# Side-chain swaps in a minibinder against a Brevundimonas Rap1a immunity protein domain

The surface that the binder covers is formed by helices of the target, a Rap1a immunity protein domain-containing protein from an unclassified Brevundimonas. It combines hydrophobic and small polar residues with a few charged side chains. The 66-residue binder meets it mainly through its third helix. Every structure and outcome described here is a computational prediction, with no measurement behind it.

Target sequence, possibly a single domain of the protein: MSLIAAFAAGLALSASPSPQTDALSDLKPADRADLQCMTLLTAMVGAEQNETTRLTLTSGITYYLGRLQGRTPDVKWVDRLMAYARTEPTAALEANRTRCAGEMQEMGRVMTAAASGG

Starting binder sequence: SDRVRSLKREAKRLLDEVDPGDRPARSTLKAAISTAEEFEDSDLPVDRGFAIFAAEYAIAVAKARQ

Each round makes one or two swaps in the parent, the best design up to that point, and compares the result with it.

## Round 1

With tryptophan in place of Phe53, on the binder's third helix, predicted binding is improved. Phenylalanine rests against target Thr58, Ile61 and Thr62. Tryptophan keeps the first two, reaches Met38, Leu65 and Val78, and hydrogen-bonds to Thr62. The larger indole probably fills this mostly hydrophobic site better while offering a donor to its polar edge. This design becomes the parent.

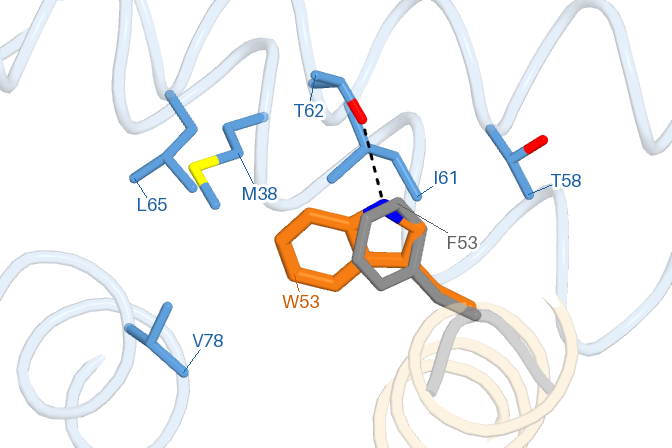
Tryptophan (orange) in place of binder Phe53 (gray), with target Met38, Thr58, Ile61, Thr62, Leu65 and Val78 (blue). Each close-up shows one of several predicted models, with close polar atoms joined by dashes; the text follows the consensus of the predictions, so the two can differ.

## Round 2

Proline in place of Phe39, on the binder's second helix, underperforms in silico by a wide margin. The phenyl ring lies against target Met82, whereas proline holds no lasting contact with the target. Lacking a backbone NH, proline may also distort the helix.

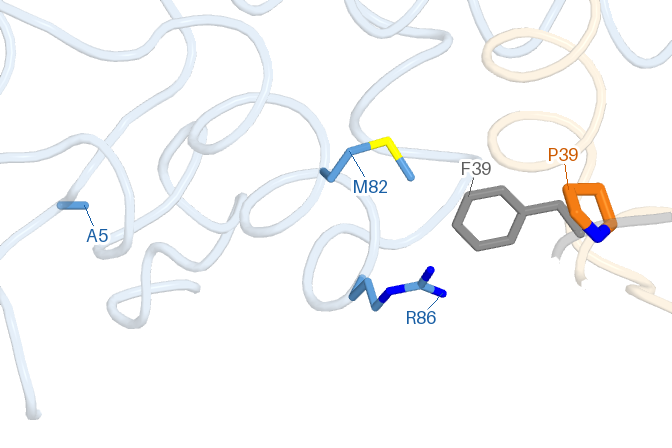
Proline in place of binder Phe39, with target Met82 and Arg86.

## Round 3

Glutamine in place of Gly49, in the binder's third helix, gives a far inferior design by the score. Glycine just grazes target Thr42, Val45 and Gly46, and the variant cannot be placed on the target with confidence. The helices may approach too closely here to admit a long side chain.

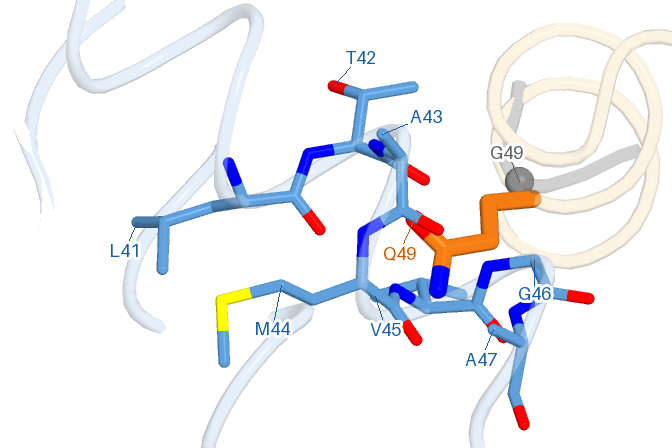
Glutamine in place of binder Gly49, overlaid on the parent's pose near target Thr42, Val45 and Gly46.

## Round 4

Alanine in place of Arg48 and valine in place of Glu56, both in the binder's third helix, reduce predicted binding. Alanine still touches target Gly46 but lacks arginine's hydrogen bond to its backbone. Valine gives up a salt bridge to target Arg54 and only brushes Leu55 and Thr58. Either loss could be responsible.

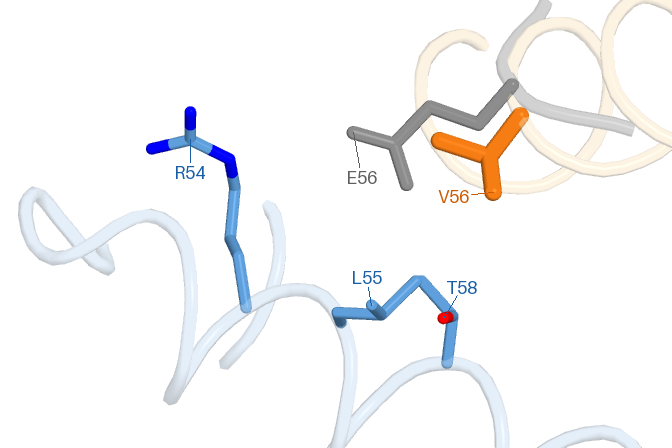
Valine in place of binder Glu56, with target Arg54, Leu55 and Thr58.

## Round 5

The design with serine in place of binder Arg48 is expected to be a weaker binder. Arginine both leans on target Gly46 and bonds to its backbone, while serine hardly reaches it. A short polar group seems unable to span the gap.

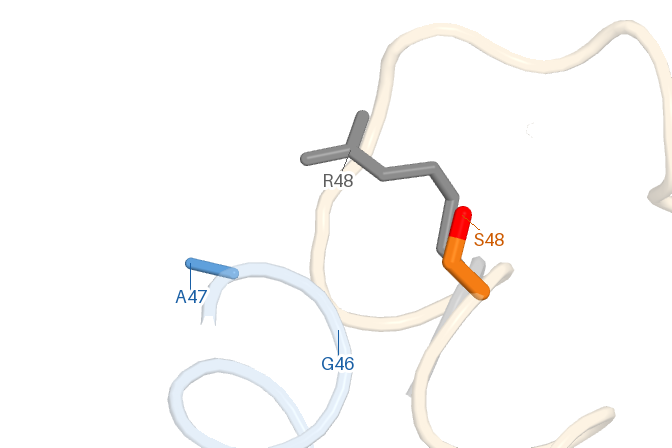
Serine in place of binder Arg48, with target Gly46 and Ala47.

## Round 6

Histidine in place of Pro45, on the binder's third helix, leaves predicted binding essentially unchanged. Proline touches target Ala43, and histidine adds Gly46 and Ala47. The broader contact brings no evident benefit, so proline stays.

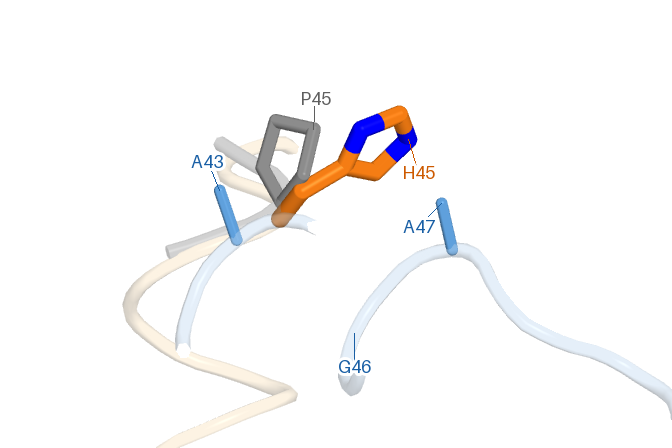
Histidine in place of binder Pro45, with target Ala43, Gly46 and Ala47.

## Round 7

Asparagine in place of binder Pro45 outperforms the parent in silico. It too extends the contact from target Ala43 to Gly46 and Ala47, so contacts alone do not explain its advantage over histidine. Asparagine often suits the beginning of a helix, which could contribute. The swap is carried forward.

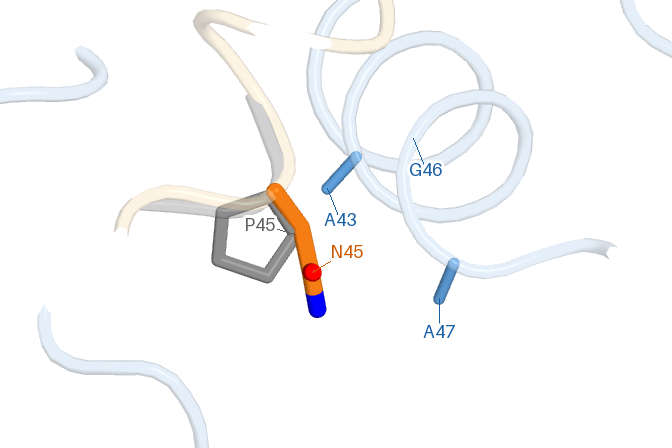
Asparagine in place of binder Pro45, with target Ala43, Gly46 and Ala47.

## Round 8

With methionine in place of binder Arg48, predicted binding is sharply reduced. Methionine reaches target Gly46 but cannot donate a hydrogen bond to its backbone. Length alone appears insufficient, although the contacts leave the size of the drop unexplained.

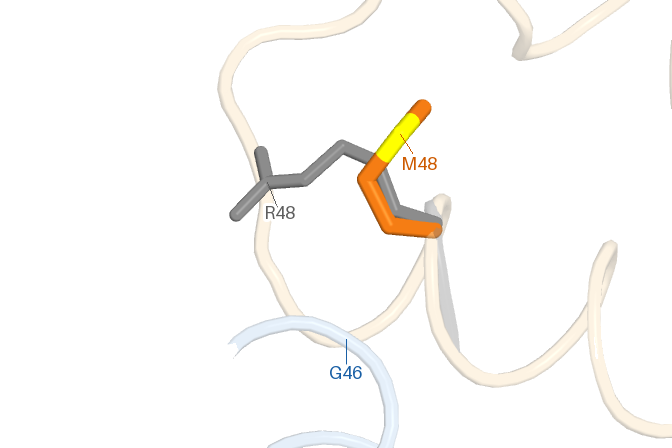
Methionine in place of binder Arg48, with target Gly46.

## Round 9

Leucine in place of binder Phe39 is inferior by the score. It fails to maintain the contact with target Met82, suggesting that hydrophobicity without the ring's reach is not enough. Elsewhere, binder Arg48 settles against target Gly46, and binder Glu56 loses a hydrogen bond that it makes to target Thr58 in the current parent.

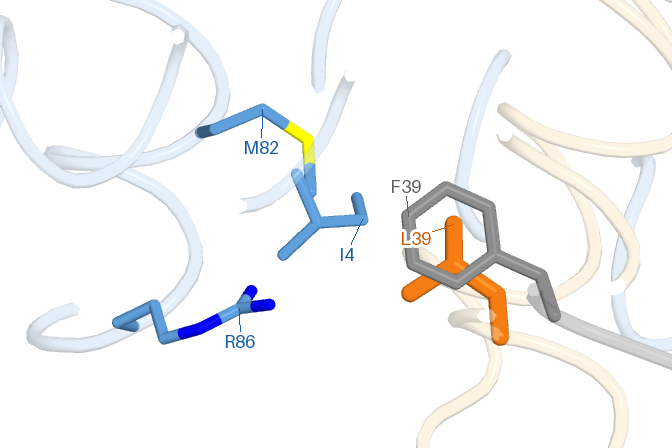
Leucine in place of binder Phe39, with target Met82 and Arg86.

## Round 10

For leucine in place of binder Asn45, predicted binding is about the same. Leucine keeps target Ala43 and Ala47 but not Gly46, and binder Arg48 loses its hydrogen bond to the Gly46 backbone. That bond is therefore probably only part of arginine's value. Asparagine is retained.

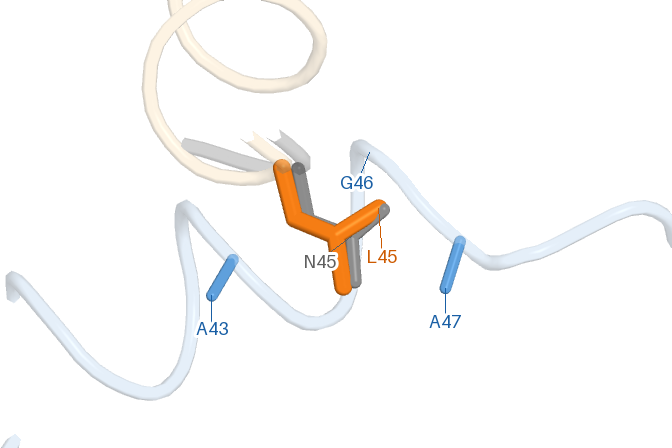
Leucine in place of binder Asn45, with target Ala43, Gly46 and Ala47.

## Round 11

Glutamine in place of Asp47 and tyrosine in place of Arg48, neighbors on the binder's third helix, are together expected to give a much weaker binder. Glutamine exchanges a salt bridge to target Arg86 for contact with Met82, and tyrosine touches target Gly46 without the backbone hydrogen bond. Binder Trp53 also loses target Met38 and Val78, and binder Glu56 its bond to target Thr58. The disturbance seems to spread along the helix, but cannot be assigned to one swap.

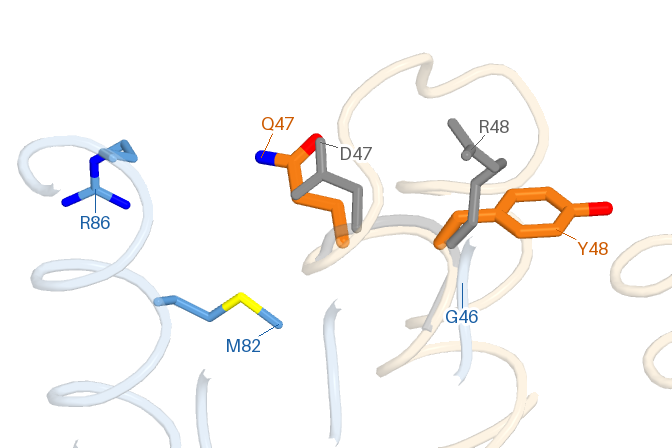
Glutamine and tyrosine in place of binder Asp47 and Arg48, with target Gly46, Met82 and Arg86.

## Round 12

Lysine in place of Arg3, on the binder's first helix, together with tyrosine in place of binder Glu56, is superior by the score. Like arginine, lysine lies against the similarly charged target Arg54, but it adds a salt bridge to Glu51. Tyrosine trades glutamate's hydrogen bond to target Thr58 for one to Glu51, and nestles against Glu51, Arg54, Leu55 and Thr58. Engaging Glu51 and covering more surface plausibly both help, though the swaps cannot be credited separately. Both enter the parent.

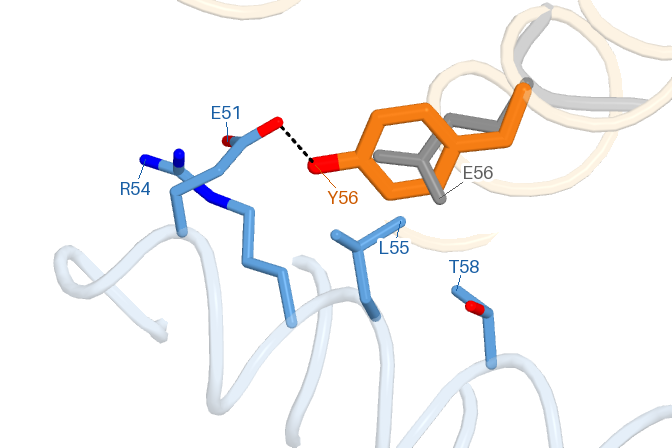
Tyrosine in place of binder Glu56, with target Glu51, Arg54, Leu55 and Thr58.

## Round 13

Glutamate in place of binder Lys3 underperforms in silico. It forms a salt bridge with target Arg54, but the bridge to Glu51 disappears, as do binder Tyr56's hydrogen bond and packing with that residue. Pairing with Glu51 appears to be worth more than relieving the like-charge contact with Arg54.

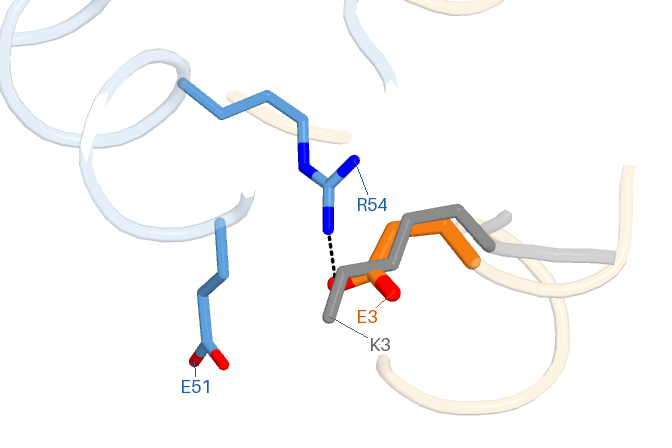
Glutamate in place of binder Lys3, with target Glu51 and Arg54.

## Round 14

With leucine in place of Lys3 and serine in place of Arg48 on the binder, predicted binding is reduced. Leucine touches target Arg54 but cannot pair with Glu51, and binder Tyr56 leaves Glu51 and hydrogen-bonds to Arg54. Serine again forfeits the bond to the target Gly46 backbone. Because serine was unfavorable alone in round 5, leucine's share is uncertain.

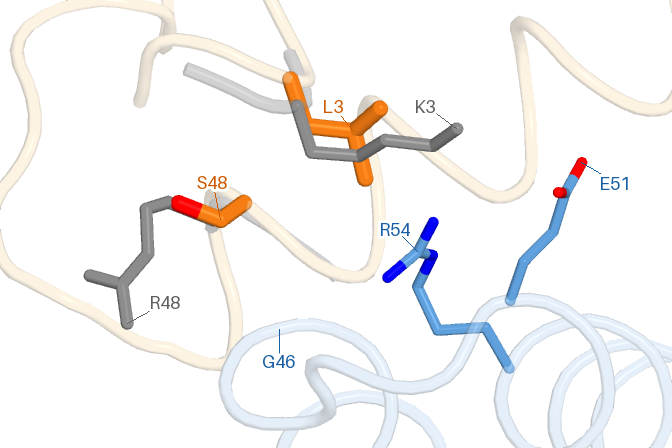
Leucine and serine in place of binder Lys3 and Arg48, with target Gly46, Glu51 and Arg54.

## Round 15

Asparagine in place of Lys3, combined with aspartate in place of Ile52 on the binder's third helix, is expected to yield a weaker binder. Asparagine hydrogen-bonds to target Arg54 and the Glu48 backbone, but has no bridge to Glu51. Isoleucine packs against target Val45 and Arg54, whereas aspartate forms a salt bridge with Arg54 while still touching Val45. Binder Tyr56 once more shifts its bond from Glu51 to Arg54. Losing Glu51, placing a charge beside valine, or both may outweigh the new bonds.

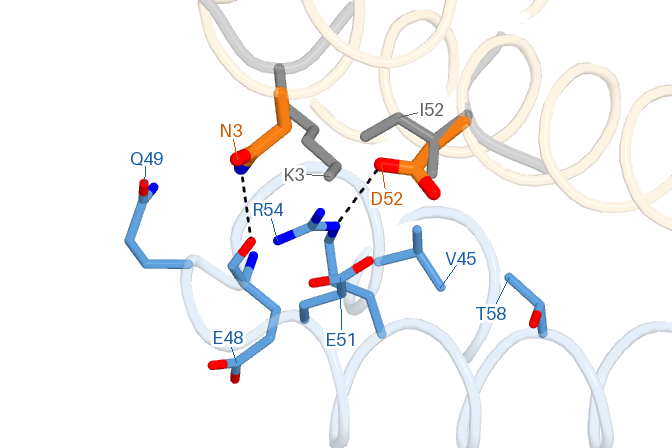
Asparagine and aspartate in place of binder Lys3 and Ile52, with target Val45, Glu48, Glu51 and Arg54.

## Round 16

Valine in place of binder Phe39 underperforms the parent in silico. Like proline and leucine, it makes no stable contact with target Met82, presumably because it falls short. Added packing of binder Arg48 against target Gly46 does not compensate.

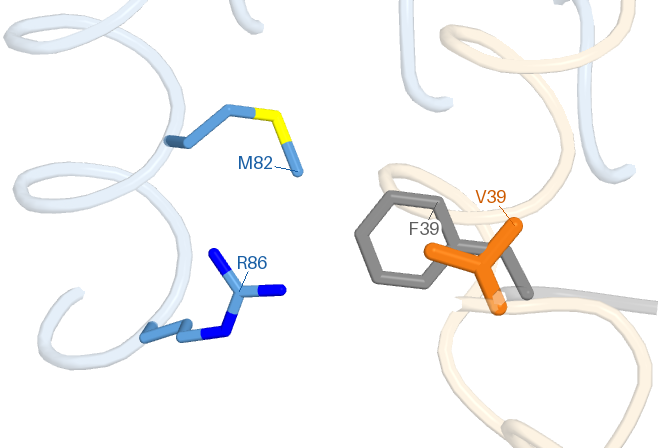
Valine in place of binder Phe39, with target Met82 and Arg86.

## Round 17

Aspartate in place of binder Tyr56 reduces predicted binding. A salt bridge to target Arg54 replaces the hydrogen bond to Glu51 and the ring's contacts with Glu51, Arg54, Leu55 and Thr58. A short acid seems a poor substitute for such broad coverage.

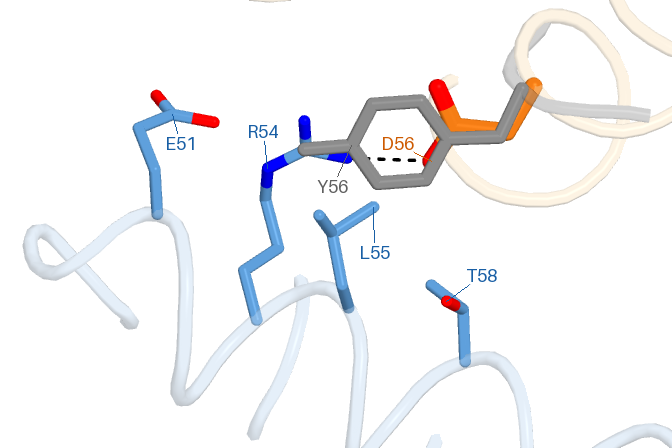
Aspartate in place of binder Tyr56, with target Glu51, Arg54, Leu55 and Thr58.

## The final design and what the target favors

The best design is that of round 12, carrying Lys3, Asn45, Trp53 and Tyr56. It is far superior to the start by the score, and its interface is predicted with confidence.

Final binder sequence: SDKVRSLKREAKRLLDEVDPGDRPARSTLKAAISTAEEFEDSDLNVDRGFAIWAAYYAIAVAKARQ

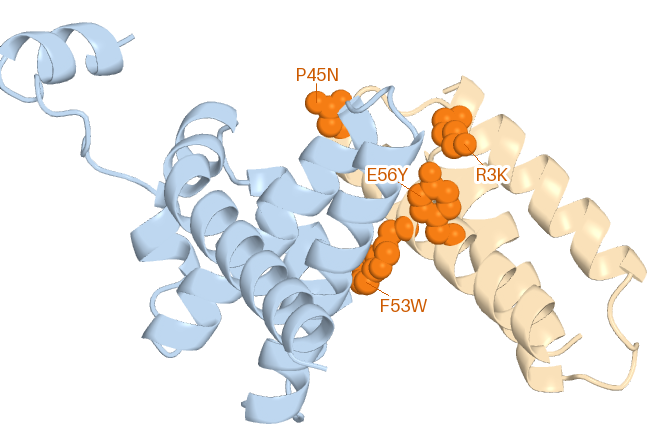
The final complex, with the target in pale blue, the binder in pale orange and the side chains that differ from the start as orange spheres.

The predictions favor large aromatic side chains at three binder positions: Trp53 among target Met38, Thr58, Ile61, Thr62, Leu65 and Val78, Tyr56 across target Glu51, Arg54, Leu55 and Thr58, and Phe39 against target Met82. Binder Val46, Phe50 and Ile52 supply further hydrophobic packing, although the first two were never varied and the third only in a pair.

Among the binder's charged residues, the models favor Lys3 paired with target Glu51 and Arg48 reaching the target Gly46 backbone. Binder Asp47 bridges to target Arg86, but was never tested alone. Binder position 45 is more tolerant, with asparagine and leucine comparable, while position 49 probably needs to stay very small.

The predictions disfavor smaller side chains at binder position 39, a long one at 49, and the loss of arginine at 48. They also disfavor acids that gain a salt bridge to target Arg54 at the cost of hydrophobic packing or contact with Glu51.